Designing a minibinder against tellurite resistance protein TerB

Target, TerB from Cyanobacteriota: MSIQEQVTSKELFTSEEWQSLQYSPLWVFSAVAGADGEIDEQETHALVKEVEEAPLYKIPLVRDVFASVSIDFNNIMKQYGADSRDVSEGLGDVADILAKKVSTEESKSFKGALIFLGVNIANASGGFLGFGDHMSDEEKAAIGLIAAVLRADLSDFT

Starting binder: KEISRKKIILAIILEFDEDDIKKFFRKNPSFIKPFRNYLREQLPIFEKELDDDDDDDDDDDREFIKKIIKGIRFILKLLDELEEE

Folding the sequences together gives this model.
């Protein structure tokens, strides 16, 4: 029991770094949903919670960040609205934090969770069945930008 | 499925209509340099993948990699044009 899982915990991050990680799903939502229209806070909250609960993203870092956003959503949204960074600055900071503080595998999983969140947001706008075959070109561009700003290695997705 | 998701994501990133790409980056000019740098770093990864295939064909994978390379080159040319304007 004293053998540690090698997982990154909240204590590894400064308060500013943790806050940037907490904003990351909101920057994703802003980029994808803002491309087609108004951001719905209720939908944002529901989608953040959906990613938190998804067993497919089984690293504690993703779960803990998304849970912290979901639990305190109204306060995080207020703080996010006052933050001056745009999507590119914010997600670039997230990528820098991941490169500095977490393992390669944790970094790939966190970036993958954010990209998949972007796909899910786009799919939710695509109709009652929620299939991704109805994404607008603006949504596709936003997801591509998210991958670029996060510096996701595209070969990991092939 | 994970494999299907990865291929969808790459296709979404790289299958843009030219006019839609231009609109996006004119609306978001601060994204041009980061995206250009990203694609310039990614391109040789896929060029090496194509060379390292043993030329057995087959081919959905090889054609996908060719499509990725072609898409990256197209977008890089377009971003260069947008920065000149």

All structures and effects on binding here were computed, not measured.

1. With I12E, binding was predicted to weaken relative to the starting design, which remained the working design. Ile12, in binder helix 1, had only grazed the target's Lys140. The mutant could not be placed reliably, so its contacts offered no explanation.

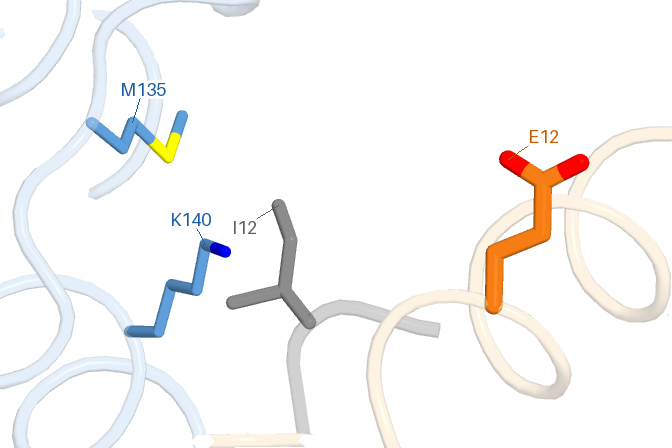
I12E laid onto the earlier pose near target Met135 and Lys140, with the old side chain gray, the new one orange and target residues blue. Here and below, any dashes link polar atoms that lie close in one sampled model; some don't hold up in repeat predictions, and the text doesn't count them.

2. Adopting P34L and D80K was expected to hold the target more tightly, and both were kept. In helix 3, Pro34 had made no lasting contact, whereas leucine reached the target's Val149. Position 80, in helix 4, stayed off the interface. Added hydrophobic contact was a plausible cause, though neither replacement was tested alone.

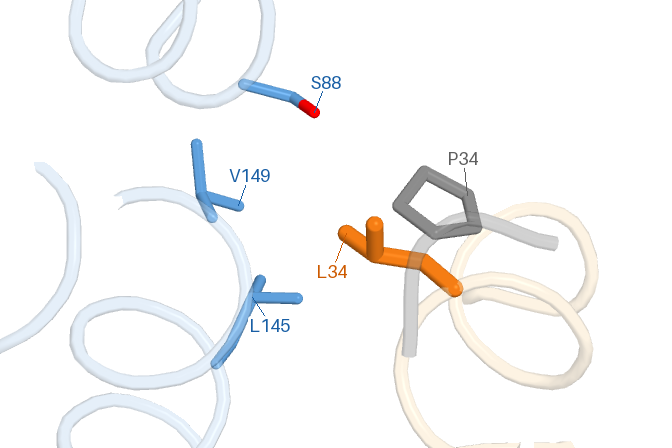
P34L with target Ser88, Leu145 and Val149.

3. With E15D and E49M, the modelled complex seemed more tightly bound, and both were carried forward. Loop residue 15 kept its backbone hydrogen bond to the target's Lys140. In helix 3, Glu49 had brushed target Thr158, and methionine brushed Ser155 too, while binder Leu34 lost its Val149 contact. These small shifts did not explain the gain.

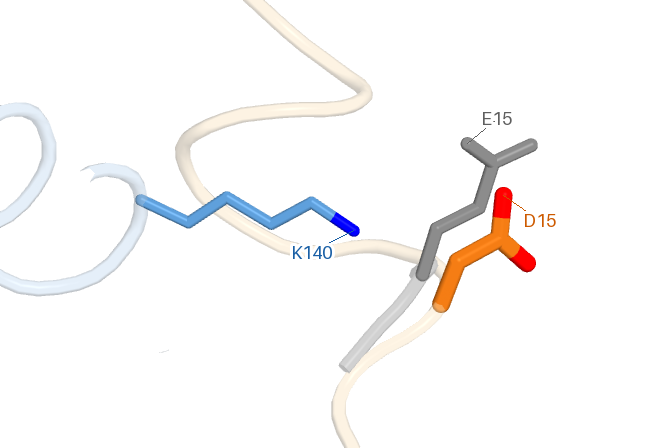
E15D with target Lys140.

4. As for Y38I with Q42M, the binder ended up far worse in predicted binding, and the pair was dropped. In helix 3, Tyr38 had lain against the target's Ala147, Ala148, Arg151 and Leu154 and hydrogen-bonded to the Ala152 backbone. Gln42 had touched Leu154 and bonded to its backbone. No dependable pose emerged, perhaps because a broad ring and both side-chain hydrogen bonds vanished together.

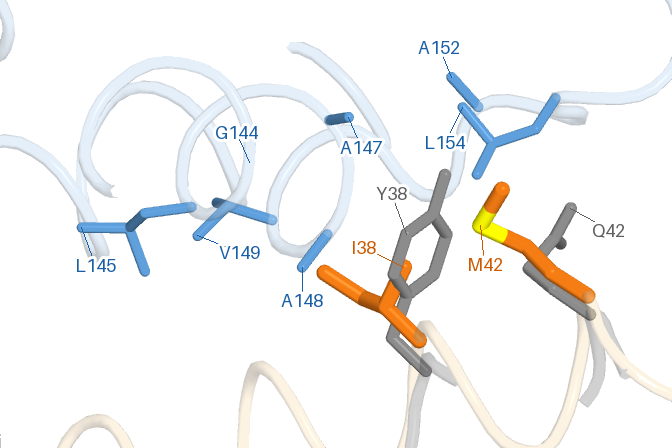
Y38I and Q42M laid onto the earlier pose, with target Ala147, Ala148, Ala152 and Leu154.

5. I8V with Y38F gave a binder likely on par with the working design, which stayed unchanged. In helix 1, Val8 kept isoleucine's contact with target Ile115 and added Phe157. Phe38 still covered Ala147, Ala148 and Leu154 but lost Arg151 and the Ala152 hydrogen bond. This suggested that the ring mattered more than the hydroxyl, unless Val8 masked a loss.

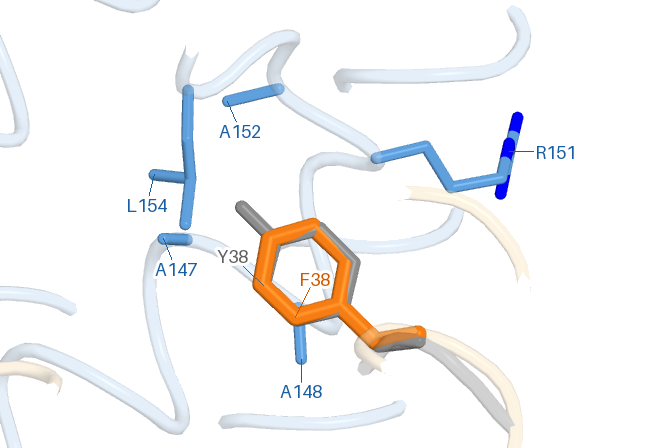
Y38F with target Ala147, Ala148, Arg151, Ala152 and Leu154.

6. Once I9V and I12E were introduced, binding was expected to increase, and this mutant became the working design. In helix 1, position 9 moved from the target's Phe157 to Phe116 and Val119, and position 12 from Ile143 and Gly144 to Met135. Binder Lys6 gained Phe116, while Lys7 gained Thr158 and a backbone-to-backbone hydrogen bond with Phe157. The helix had apparently reseated. Since I12E alone had fared worse earlier, its effect seemed to depend on Val9 or the intervening replacements.

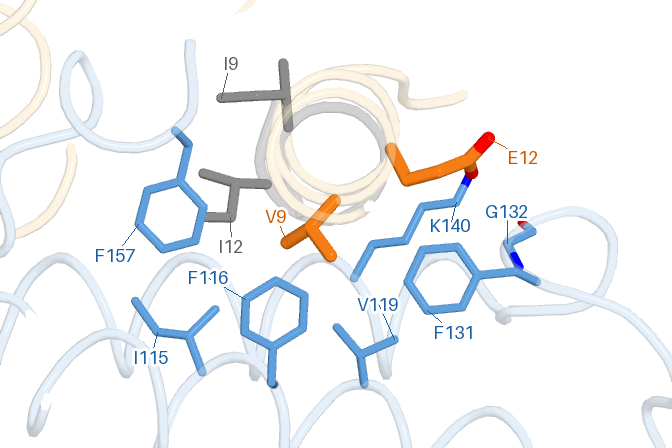
I9V and I12E with target Phe116, Val119, Lys140 and Phe157.

7. Adopting F35Y was predicted to tighten the hold on the target, so it was kept. Both rings at this helix 3 position rested on the target's Gly144, Leu145 and Ala148, where the small glycine and alanine leave room for an aromatic group. No new contact accounted for the hydroxyl's benefit.

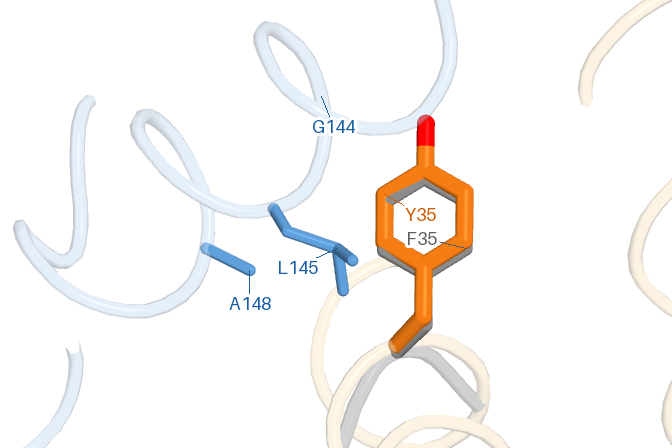
F35Y with target Gly144, Leu145 and Ala148.

8. With F16I, the computed complex seemed more tightly bound, and the replacement joined the working design. This loop residue touched the target's Asp137, Lys140 and Ala141 both before and after. Binder Phe24 gained target Ala142 and Phe31 gained Ser88, so the smaller side chain may have let neighbouring helices settle closer.

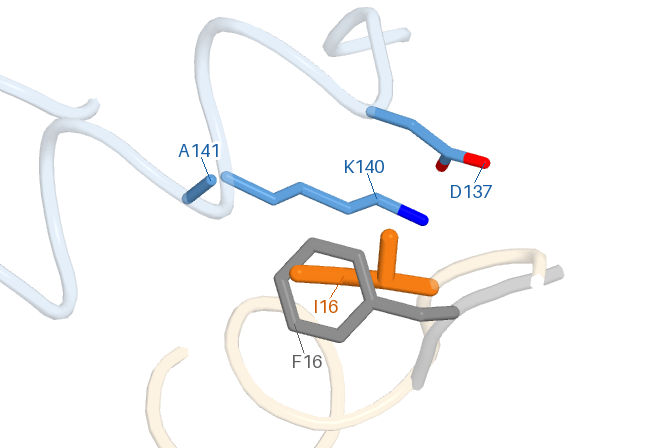
F16I with target Asp137, Lys140 and Ala141.

9. As for D17K, predicted binding ended up about as before, and Asp17 stayed. This loop position bonded to the target's Asp137 through the backbone, which either residue could supply. Reversing the charge brought no net benefit, and a salt bridge between binder Glu12 and target Lys140 disappeared.

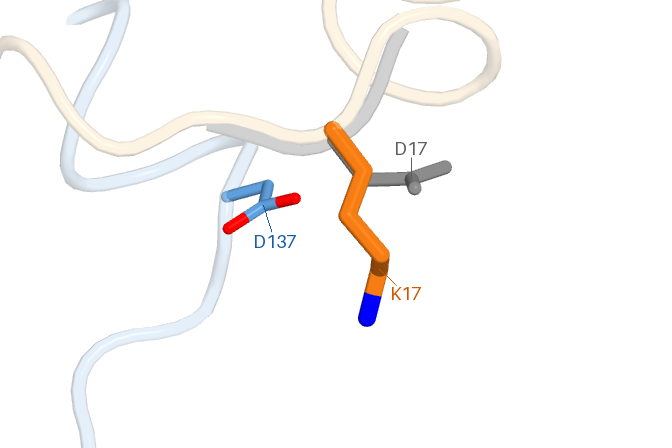
D17K with target Asp137.

10. I16V was likely on par with the working design and was not kept. The shorter loop side chain retained target Asp137 and Lys140 but lost Ala141. The Glu12 salt bridge and Phe24's contact with Ala142 also went, and binder Asp17 neared the like-charged Asp137. New contacts from binder Phe25 to Leu145 and Phe64 to Thr158 may have compensated.

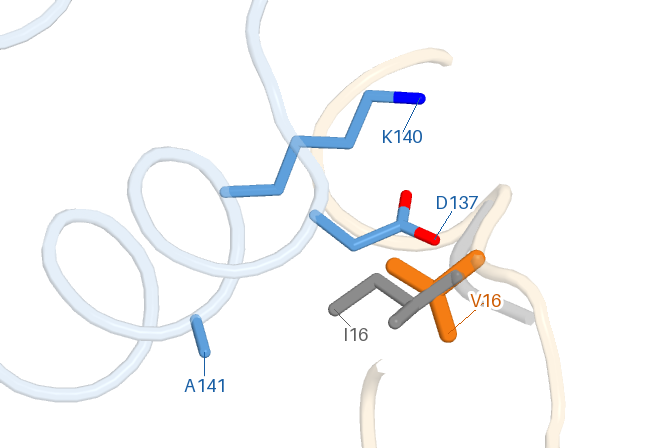
I16V with target Asp137, Lys140 and Ala141.

11. Once I45P was introduced, binding was expected to stay level, so Ile45 remained. It had only skimmed the target's Asp153 and Ser155 from helix 3. Proline skimmed just Ser155, and binder Phe25 gained Leu145. Proline usually strains a helix, but no net cost showed at this peripheral site.

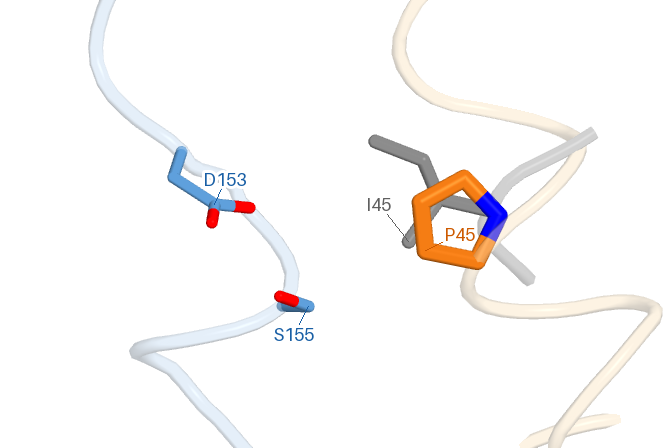
I45P with target Asp153 and Ser155.

12. Adopting R5Y and K7E was predicted to leave the target held far more weakly, and both were discarded. In helix 1, position 5 still touched target Phe116, and position 7 kept Thr158 and its backbone bond to Phe157. However, binder Lys6 and Val9 both lost Phe116. Looser packing, or removing two positive charges near the target's acidic C-terminal stretch, could have been responsible.

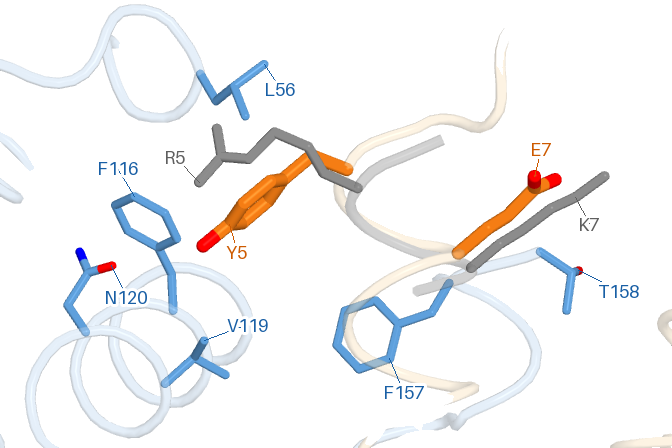
R5Y and K7E with target Phe116, Phe157 and Thr158.

13. With I3R and Q42G, the modelled complex seemed far more loosely bound, and neither was kept. Ile3, in helix 1, had made no consistent contact. In helix 3, glycine removed the side chain that bonded to target Leu154, and it also tends to destabilize helices. No reliable pose was found. Gln42 was the likelier loss, though it was never replaced alone.

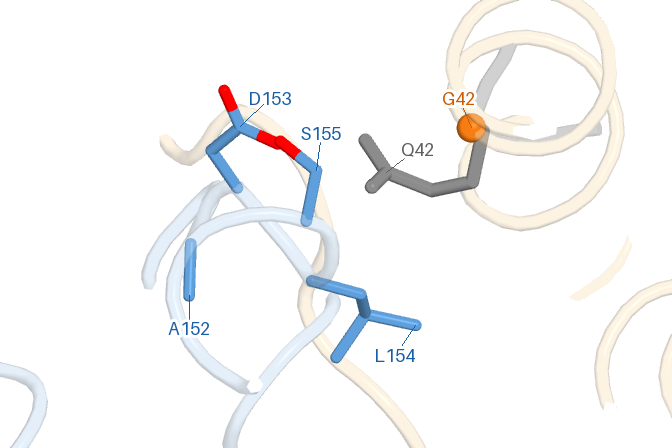
Q42G laid onto the earlier pose, with target Ala152, Asp153, Leu154 and Ser155.

14. As for K6R, the binder was predicted to bind about as well as before, and Lys6 stayed. Both long, positive side chains lay against the target's Phe116 and Phe157 from helix 1, apparently doing the same job. Binder Phe25 gained Leu145, while the Glu12 salt bridge was lost.

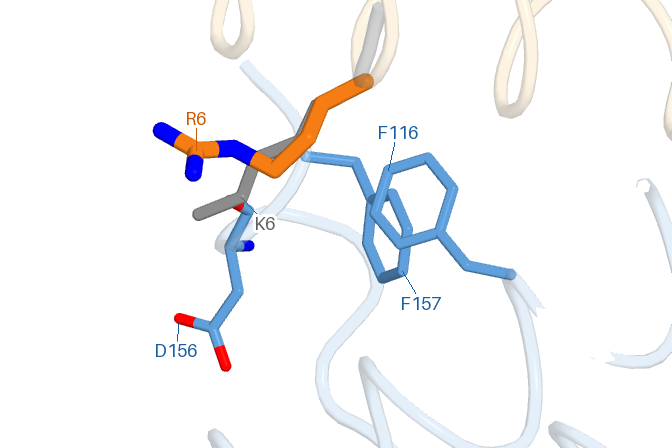
K6R with target Phe116, Asp156 and Phe157.

15. K23R with I72M was likely a match for the working design, which was retained. In helix 2, arginine turned a glancing contact with target Glu138 into a salt bridge. In helix 4, Met72 just reached Leu154, where isoleucine had no steady contact, and binder Tyr38 added packing against Ala152. Exposed salt bridges often contribute little, which may explain the tie.

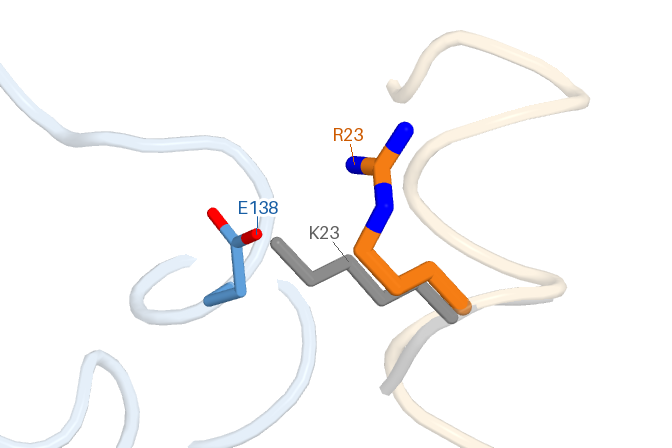
K23R with target Glu138.

16. Once F31Q was introduced, binding was expected to fall sharply, and the mutant was rejected. Phe31, in helix 3, had rested on the target's Ser88 and Leu145. The binder now took a different pose, with Gln31 hydrogen-bonding to Asp153, Ser155 and the Leu154 backbone. These polar contacts apparently could not replace a hydrophobic anchor.

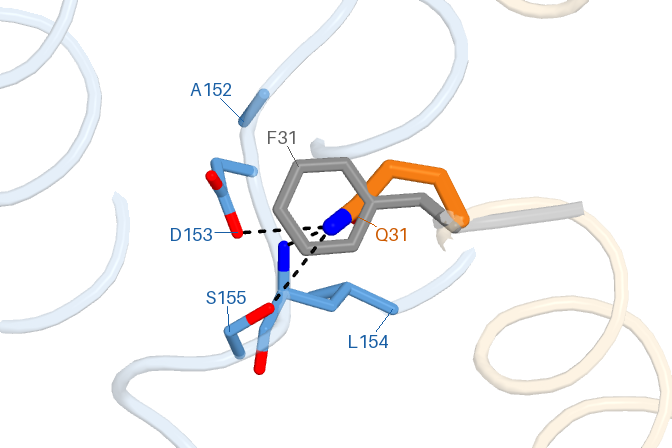
F31Q with the old binder laid onto the new pose, near target Asp153, Leu154 and Ser155.

The best design was mutant 8, carrying I9V, I12E, E15D, F16I, P34L, F35Y, E49M and D80K. Its interface was modelled with confidence, and its predicted binding far exceeded that of the starting design.

Final binder: KEISRKKIVLAEILDIDEDDIKKFFRKNPSFIKLYRNYLREQLPIFEKMLDDDDDDDDDDDREFIKKIIKGIRFILKLLKELEEE

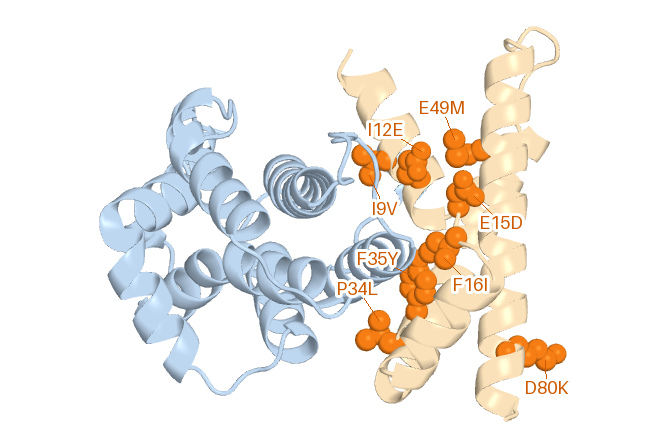
The final complex, with the target pale blue, the binder pale orange and side chains changed from the start as orange spheres.

Overall, the predictions favored large nonpolar surfaces against the target helix running from Ala141 to Val149: binder Phe24, Phe31, Leu34, Tyr35 and an aromatic ring at 38. Gln42 supplied a hydrogen bond to the target's Leu154 backbone, with Phe46 packed alongside. In helix 1, the favored arrangement put long, basic side chains at 5 to 7 and a small valine at 9 against the target's Phe116 and its Phe157–Thr158 tail. The loop suited a branched aliphatic residue at 16, flanked by backbone hydrogen bonds to target Lys140 and Asp137.

The predictions argued against glutamine at 31 and against the paired replacements that removed Gln42 or the charges at 5 and 7. Glu12 was favored only in the later design with Val9, and mutants offering new charge pairing near target Asp137 or Glu138 brought no predicted gain.